Design review: minibinder against the plant membrane-anchored ubiquitin-fold protein

The target is the membrane-anchored ubiquitin-fold protein from Magnoliopsida, possibly a single domain of it.
Target sequence: MSAAQDQLEIKFRLIDGTDIGPKSFSAATSVATLKENILAQWPKEKDNGPRTVKDVKLISAGRILENNRTVAECRSPLCDIPGGVTTMHVVVQPPAQEKDKDWWLLTILKLVK
Starting binder, the first template: SEEEESEEEEREEEAVRLYKIMLESLMKRSFRREAEEIKREARKEGKSEKELKRELLRLAIRHMRLNKRLKRAIEQRAFEGKSFDEFMEEHMNQ

In silico complex, binder last:
């Protein structure tokens, strides 16, 4: 383990499967700063981007990352591959209300007609 | 303490909700992509409309069943300690 400056390559995967990054961050970078980067780099061609840090959830290795933690504090030894790119999943504003429709059943019924 | 256990349970429940959102999006995209492949091959081979619909129906049923199974696995916390991608890779081949 080096005492030198730690840098991580982080890729942010959006809900539609596209990515922001990869981009290099210091291990001392806060999760809130990661979210601010996501806001700033949100693709302009996409509608419904997050407006504030509160609209963004980041998930890494099955855990939701807390804003006031650093990347170092969120790092998992099992998920950190030396020289690799860490993927964090981004979820923006969970649906406020879920409709009671079964998308799959509706799709199947259209095919049976 | 009970307060720490309650906060951890709330985080786990939110993770379950977020994984279900990610799963739903991925499964719909996968279905759409595979359905387009089936349509392209049907046009190329001159398959009847009836045969095409049968193939698409099988695909839709398979995806619906897989989505339901994966939702259950998520509810049982099968994703713990894994990235979403690792979780999906382990369960897509079943």
């Amino acid at each position: 383990m080096s005492a030198a400056q730690d840098q991580l390559e982080i890729k942010f995967r959006l809900i539609d499967g596209t990515d922001i990054g990869p981009k290099s961050f210091s291990a001392a970078t806060s999760v809130a700063t990661l979210k601010e980067n996501i806001l700033a780099q949100w693709p302009k061609e996409k509608d419904n981007g997050p407006r504030t840090v509160k609209d963004v959830k980041l998930i890494s290795a099955g855990r939701i990352l807390e804003n006031n933690r650093t990347v170092a504090e969120c790092r998992s030894p099992l998920c950190d591959i030396p020289g690799g790119v860490t993927t964090m999943h981004v979820v923006v504003q969970p649906p406020a209300q879920e409709k009671d429709k079964d998308w799959w059943l509706l799709t199947i019924l259209k095919l049976v007609k | 303490s009970e307060e720490e256990e309650s906060e951890e349970e709330e985080r786990e429940e939110e993770a379950v909700r977020l994984y279900k959102i990610m799963l739903e999006s991925l499964m719909k995209r996968s279905f759409r992509r595979e359905a387009e492949e089936i349509k392209r091959e049907a046009r190329k081979e001159g398959k009847s409309e009836k045969e095409l619909k049968r193939e698409l129906l099988r695909l839709a049923i398979r995806h619906m069943r897989l989505n339901k199974r994966l939702k259950r696995a998520i509810e049982q916390r099968a994703f713990e300690g894994k990235s979403f991608d690792e979780f999906m890779e382990e369960h897509m081949n079943q």
Every structure and every change in binding described here is a computational prediction, not a measurement.

1. The first candidate carried the mutations R29K, in the binder's first helix, and K53Y, in its second. The pair is predicted to be highly damaging, so the template stayed as it was. In the template, R29 hydrogen-bonded through its side chain to the backbone of target I15 and D16 and lay against D16, while K53 made only slight contact with target L111 and K113. The model could not place the new binder with confidence, so its contacts cannot be read. Lysine keeps the positive charge of arginine but has fewer hydrogen-bonding groups, which may have weakened the hold on the I15–D16 backbone. K53Y could equally be to blame.

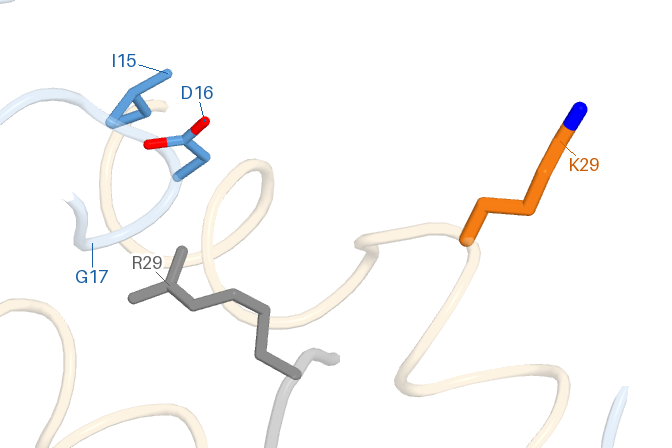
R29K, laid onto the template's pose, with the old side chain in gray, the new one in orange and target residues I15, D16 and G17 in blue. In every panel, a dashed line is a polar contact in that particular model; the text goes by what most predictions agree on, which may be fewer bonds.

2. Next came E24K in helix 1 together with F84K in helix 3. This candidate is predicted to bind far worse, and the template was kept. E24 had only grazed target W104, whereas F84 had packed against target H89. Again no trustworthy placement emerged, so what the two lysines did is unknown. Replacing a large nonpolar ring with a charged chain at position 84 probably cost the packing on H89, though the effect of E24K cannot be separated from it.

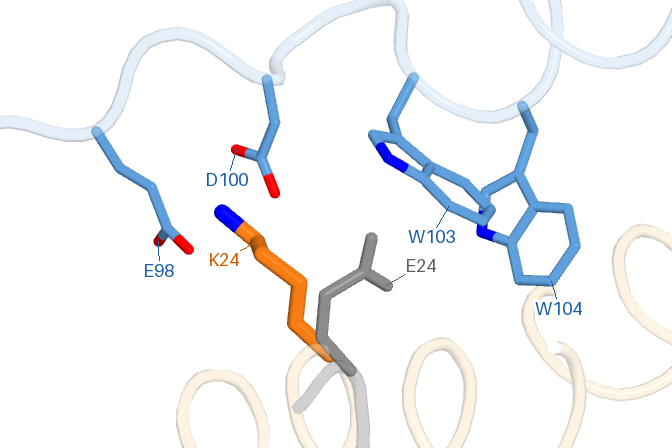
E24K in the binder, near target residues E98, D100, W103 and W104.

3. R29K was tried again, this time beside L57Y in helix 2. The modelled interaction gets much weaker, and the template did not change. L57 had sat against target I108, L111 and V112, a greasy patch, while R29 held the backbone of I15 and D16. The binder's position was once more too uncertain to show the new contacts. Tyrosine brings a polar hydroxyl and more bulk to a nonpolar patch, a plausible handicap, but R29K was present as well and the two cannot be told apart.

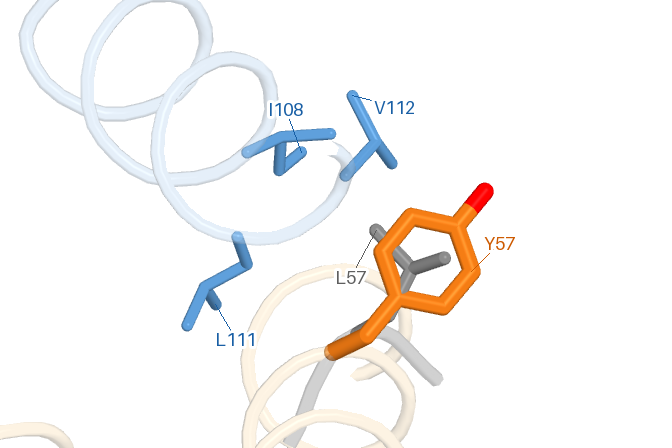
L57Y in the binder, near target residues I108, L111 and V112.

4. This candidate combined L56I in helix 2 with F79S in a loop. It is predicted to bind worse than the template, which was retained. I56 kept the packing of L56 against target L111. S79 lost the light contact that F79 had made with target G62, and the unchanged binder residue M27 let go of target W104. Serine is small and polar, so it probably could not replace phenylalanine's touch on G62. That loss was minor, however, and the share of each mutation remains open.

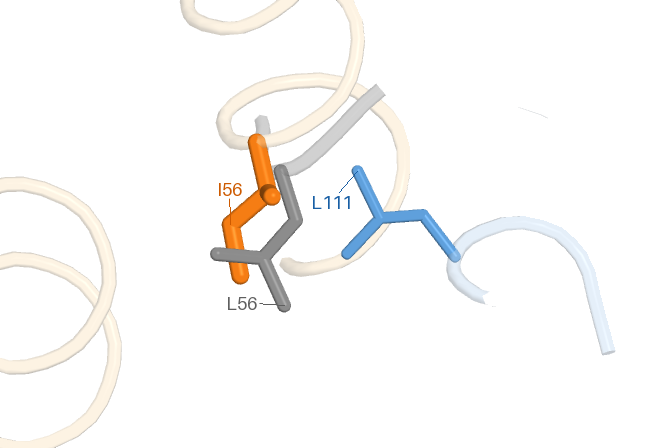
L56I in the binder, near target residue L111.

5. Two positions on different helices changed here: E14Y in helix 1 and N67V in helix 2. Together they are predicted to diminish binding, and the template stayed in place. E14 had formed a salt bridge with target K57 and packed against I64; Y14 lay against K57 and Q93 instead. V67 still packed against target W104, as N67 had. Elsewhere, binder K28 gained a salt bridge with target D100, while M27 lost W104. Tyrosine has no negative charge to pair with K57, which is a likely part of the cost.

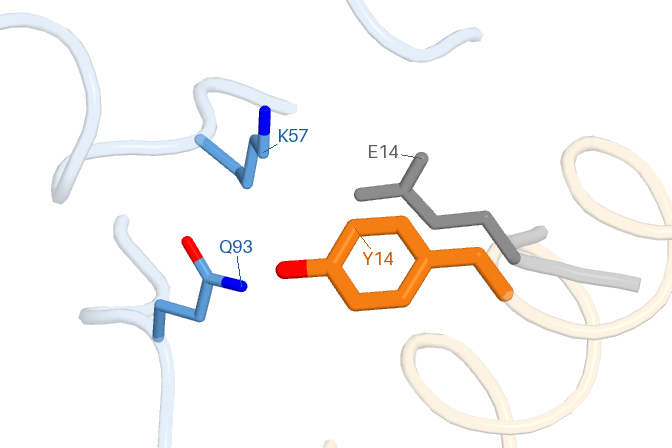
E14Y, with the old binder laid onto the new pose, near target residues K57 and Q93.

6. The next candidate exchanged lysine for arginine twice, as K28R in helix 1 and K53R in helix 2. It is predicted to bind better, and it became the new template. R28 kept the packing of K28 against target W103 and added a side-chain hydrogen bond to the backbone of D100. R53 packed against target K113, which K53 had only brushed, even though the two carry like charges. Arginine's larger, hydrogen-bonding end group may have helped at position 28, but the pair was tested only as a unit.

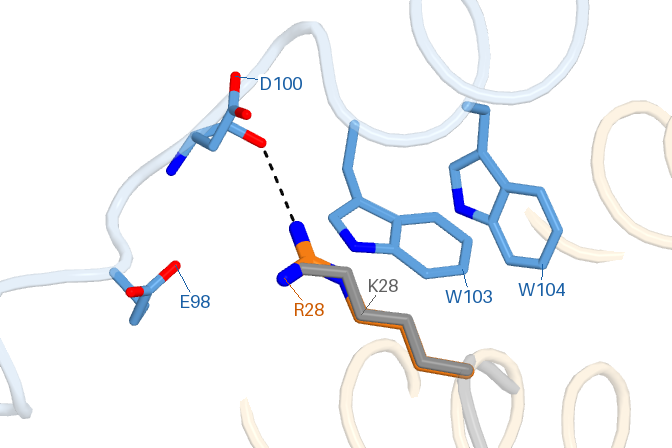
K28R in the binder, near target residues E98, D100, W103 and W104.

7. A15Y and M22H, both in helix 1, were tested on the new template. The pair is predicted to be severely damaging and was not carried forward. A15 had rested against target I64, and M22 had filled a nonpolar spot beside target I15, H89 and V91. The new side chains could not be located reliably. Histidine is more polar than methionine and so probably suits the I15 and V91 surroundings less well, although the much larger tyrosine at position 15 may have done as much harm.

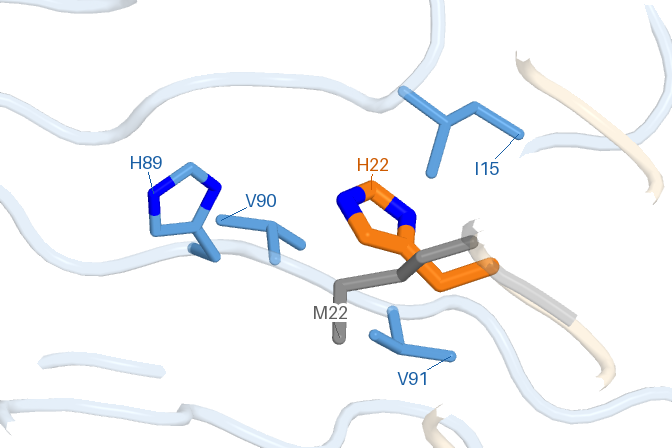
M22H in the binder, near target residues I15, H89, V90 and V91.

8. R17N and S25V, also both in helix 1, made up this candidate. Binding is predicted to fall sharply, so the template was unchanged. Position 17 had no steady contact with the target before or after. S25 had hydrogen-bonded through its side chain to the backbone of target I15; V25 still packed against I15 but lost that bond. Binder I21 also lost target V91 and M22 lost I15, while R53 gained a hydrogen bond to the backbone of K113. Valine's side chain cannot hydrogen-bond, which probably contributed to the loss.

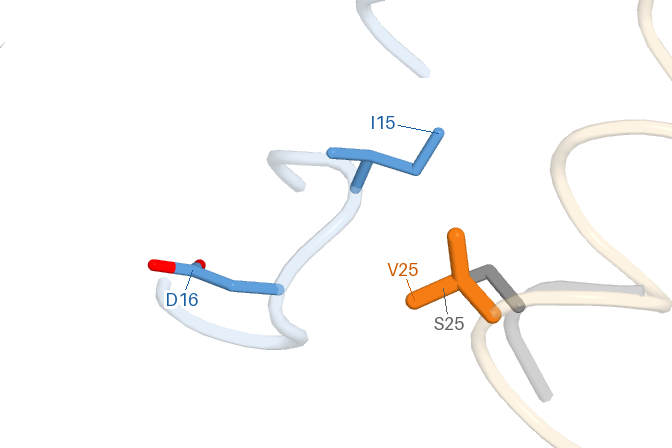
S25V in the binder, near target residues I15 and D16.

9. E24R in helix 1 was paired with S83F in a loop. The modelled interaction gets weaker, and the template was kept. E24 had hydrogen-bonded to target W104. R24 turned instead to a salt bridge with target E98, plus packing and a backbone hydrogen bond at K101. F83 packed against target A61 and C79, where S83 had made only light contact with A61 and G62. The new contacts look richer than the old ones, so they do not explain the poorer result.

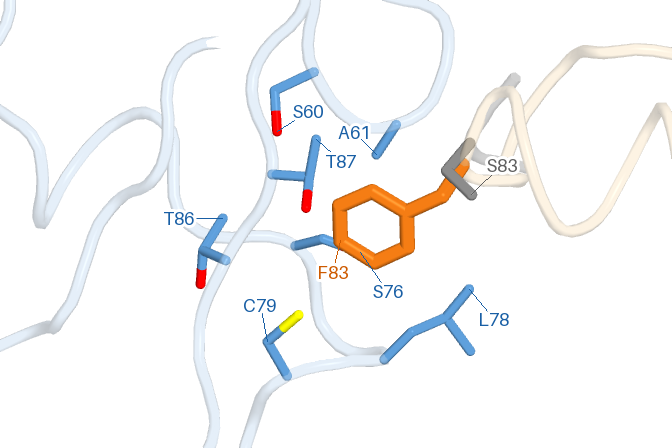
S83F in the binder, near target residues S60, A61, S76, L78, C79, T86 and T87.

10. E2D and R11K, both in helix 1, came next. They are predicted to be tolerated, with binding about the same, and the template was not replaced. Position 2 had no steady contact with the target in either version. K11 preserved the salt bridge that R11 had formed with target E66. The likely reason is simple: lysine and arginine both carry the positive charge that this pairing needs.

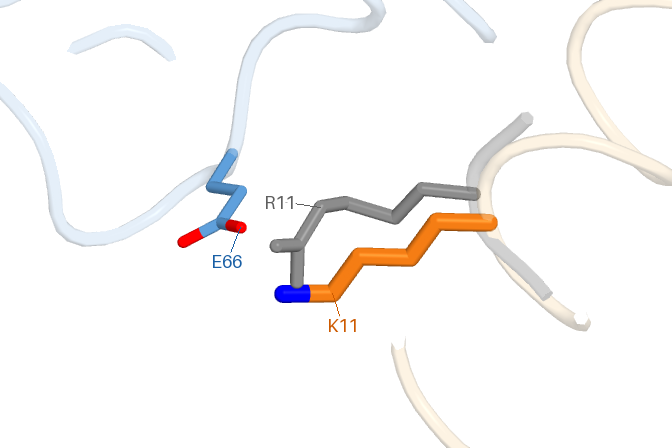
R11K in the binder, near target residue E66.

11. This candidate joined R17K in helix 1 to E49R in helix 2. It is predicted to bind worse, leaving the template as it was. Neither position had steady contact with the target before or after mutation. Elsewhere, binder R28 packed against target D100 and R53 gained a hydrogen bond to the backbone of K113. Since the visible changes at the interface were gains, the contacts give no reason for the decline.

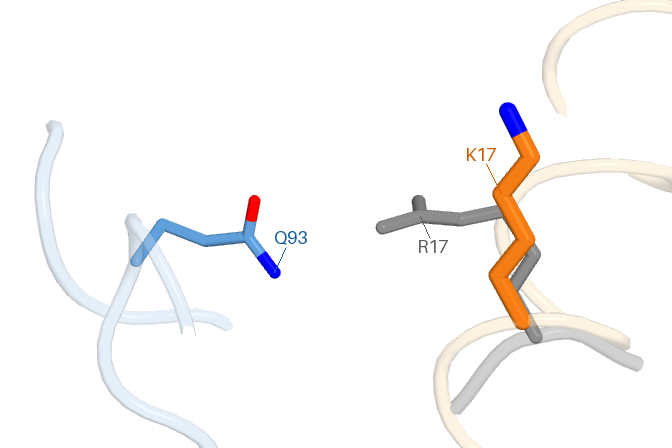
R17K in the binder, near target residue Q93.

12. Position 14 was revisited with E14K, alongside E49Q in helix 2. The outcome is predicted to be strongly damaging, and the template remained. E14 had packed against target I64, but K14 only grazed it. Residue 49 again had no steady contact. Binder I21 lost target V91, although F79 now packed against G62 and G81 formed a backbone-to-backbone hydrogen bond with A61. A positive side chain is probably ill suited to a place close to target K57, though E49Q may also have played a part.

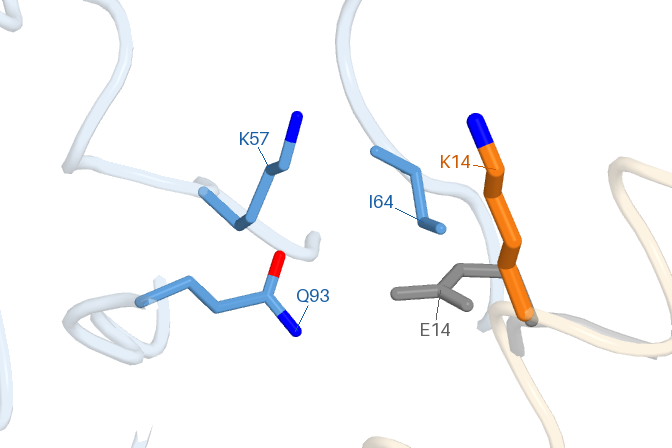
E14K in the binder, near target residues K57, I64 and Q93.

13. R11K returned with R28K, both in helix 1. The pair is predicted to leave binding about the same, so the template stayed. K11 again kept its salt bridge with target E66. K28 held its packing against target W103 and exchanged R28's hydrogen bond to the D100 backbone for a salt bridge with D100. A positive charge near D100 seems to be enough, whichever of the two residues supplies it.

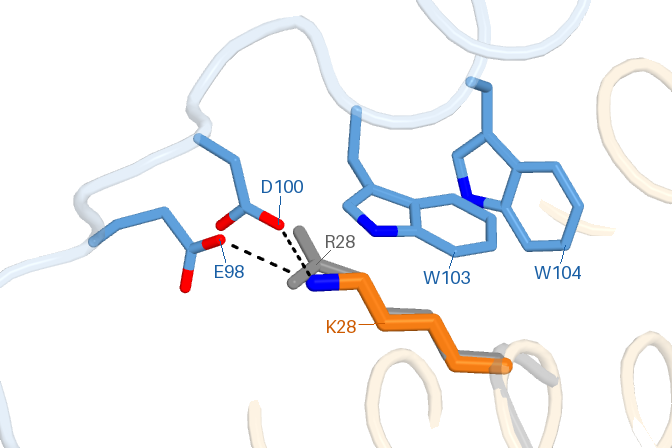
R28K in the binder, near target residues E98, D100, W103 and W104.

14. A15L in helix 1 was combined with N67M in helix 2. This is predicted to be advantageous, and the candidate became the template. L15 packed against target I59, G62 and I64, where A15 had reached only I64. M67 packed against target W104, which N67 had merely brushed. Binder F31 gained I108, E36 gained L111, and K39 gained a hydrogen bond to the backbone of L111. In exchange, Y19 lost G62, I21 lost V91 and E24 lost its hydrogen bond to W104. Larger nonpolar side chains probably covered more of the target's greasy surface, but the credit cannot be divided between the two.

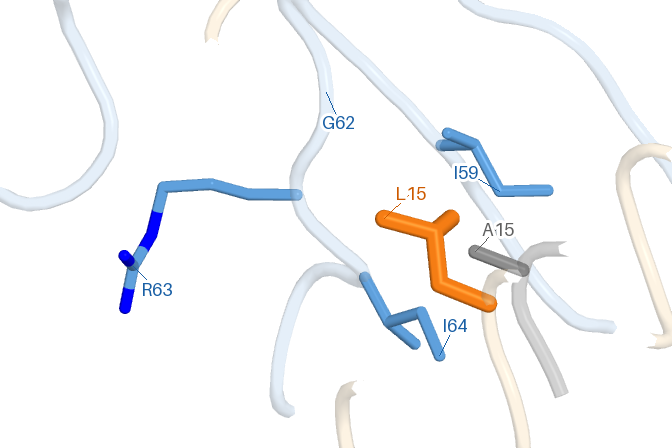
A15L in the binder, near target residues I59, G62, R63 and I64.

15. L15F in helix 1 and L57Y in helix 2 were then tried together. Binding is predicted to be much worse, and the template was retained. F15 packed against target G62, R63 and I64 but gave up I59. Y57 lost the slight contact that L57 had with I108. Binder E36 also came away from target L111, and L52 from V112. The polar hydroxyl of tyrosine may again have been out of place near nonpolar residues, but the share of L15F is unknown.

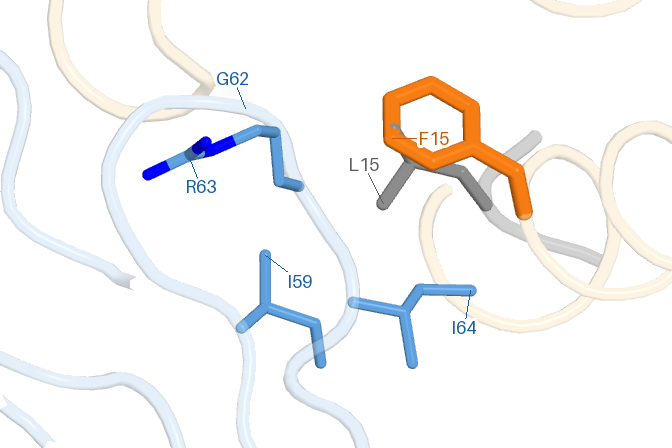
L15F in the binder, near target residues I59, G62, R63 and I64.

16. Y19H and E24F, both in helix 1, formed the next candidate. It is predicted to bind worse, so nothing was carried forward. H19 made the same faint contact with target I59 and G62 as Y19. F24 packed against target D100, where E24 had no steady contact. L15 gained R63, I21 gained V91 and R53 gained L111, while F31 lost I108 and both E36 and K39 lost L111. A nonpolar ring is a poor chemical match for the charged D100, which may be part of the reason.

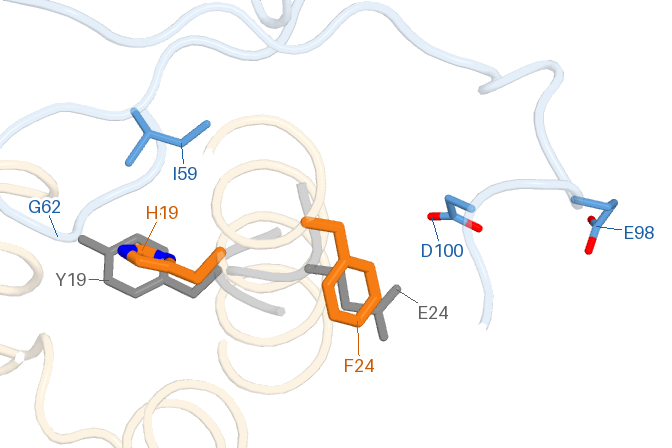
Y19H and E24F in the binder, near target residues I59, G62, E98 and D100.

17. The same two positions changed again, as Y19W and E24D. The modelled interaction gets far weaker, and the template was left alone. W19 packed against target G62, more firmly than Y19 had, and binder I21 gained V91. D24, however, came close to target D100. Two negative charges repel, which could account for some of the loss, but the contacts do not show why it was so large.

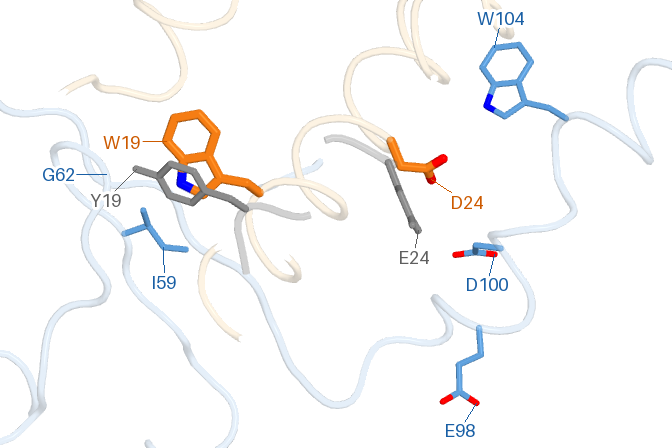
Y19W and E24D in the binder, near target residues I59, G62, E98, D100 and W104.

18. E24Y and R32F, again in helix 1, were tested as a pair. Binding is predicted to be essentially unchanged, and the template was kept. Y24 packed against target K101 and W103 and hydrogen-bonded through its side chain to the backbone of D100 and K101. F32 lost R32's packing against W103. I21 gained V91, and both R53 and L57 gained L111, whereas F31 lost I108 and E36 and K39 lost L111. The gains and losses may have roughly cancelled out.

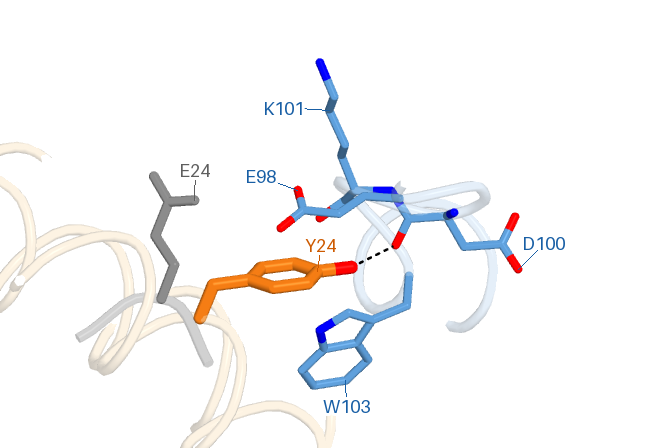
E24Y in the binder, near target residues E98, D100, K101 and W103.

19. F31Y in helix 1 was joined by F84I in helix 3. The pair is predicted to boost binding, and the candidate became the new template. Y31 kept the packing of F31 against target W103, W104 and T107 but lost I108. I84 still packed against target H89. Binder Y19 gained packing and a side-chain hydrogen bond to the backbone at G62, and L15 gained R63, while E36 and K39 lost L111. Both replacements kept the general character of the site, aromatic at 31 and nonpolar at 84, which may be why the main contacts survived. What produced the gain is less clear.

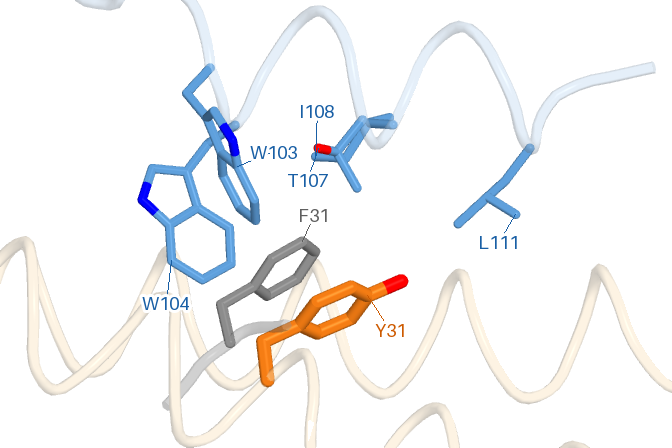
F31Y in the binder, near target residues W103, W104, T107, I108 and L111.

That last candidate is the best design overall. It carries K28R, K53R, A15L, N67M, F31Y and F84I, and is predicted to bind far better than the starting binder.
Final binder: SEEEESEEEEREEELVRLYKIMLESLMRRSYRREAEEIKREARKEGKSEKELRRELLRLAIRHMRLMKRLKRAIEQRAFEGKSIDEFMEEHMNQ

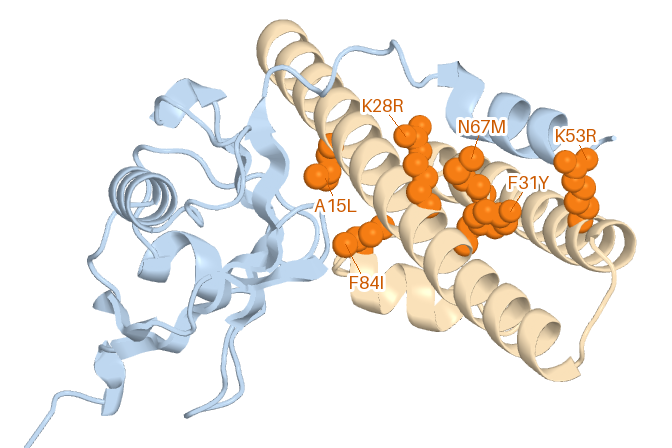
The whole final complex, with the target in pale blue, the binder in pale orange and the side chains that differ from the start as orange spheres.

What this target wants from a binder, as far as the predictions go, is a long first helix that joins nonpolar packing to well-placed polar contacts, backed by a greasy second helix. Almost every mutation was tested in a pair, so most of these lessons are leanings rather than proofs.

On helix 1, the predictions favor leucine at 15, against target I59, G62 and I64; the candidates with an aromatic residue there did badly, each with a second suspect mutation. Methionine at 22 suits the pocket of I15, H89 and V91. Serine at 25 and arginine at 29 both hold the target backbone around I15 and D16, and candidates that changed them fell far behind. Glutamate at 14 fits beside K57, and neither tyrosine nor lysine did well in its place. Positive charge is wanted at 11, facing E66, and at 28, facing D100, where lysine and arginine look nearly interchangeable. An aromatic residue at 31 suits W103, W104 and T107. Tyrosine at 19 is worth keeping, since the candidates with histidine or tryptophan there were weaker.

On helix 2, leucines at 56 and 57 and methionines at 64 and 67 cover L111, I108, V112 and W104. Both candidates with tyrosine at 57 were much worse. On helix 3, a nonpolar residue at 84 belongs against H89, and D85 pairs with target R13.

The predictions advise against lysine at 84, against losing the hydrogen-bonding side chains at 25 and 29, and against aspartate at 24, close to D100. They also advise care at positions 17 and 49: neither touches the target steadily, yet every candidate that changed them was worse, for reasons the contacts do not reveal. Finally, added contact is no guarantee of a gain, as the candidate with E24R and S83F showed.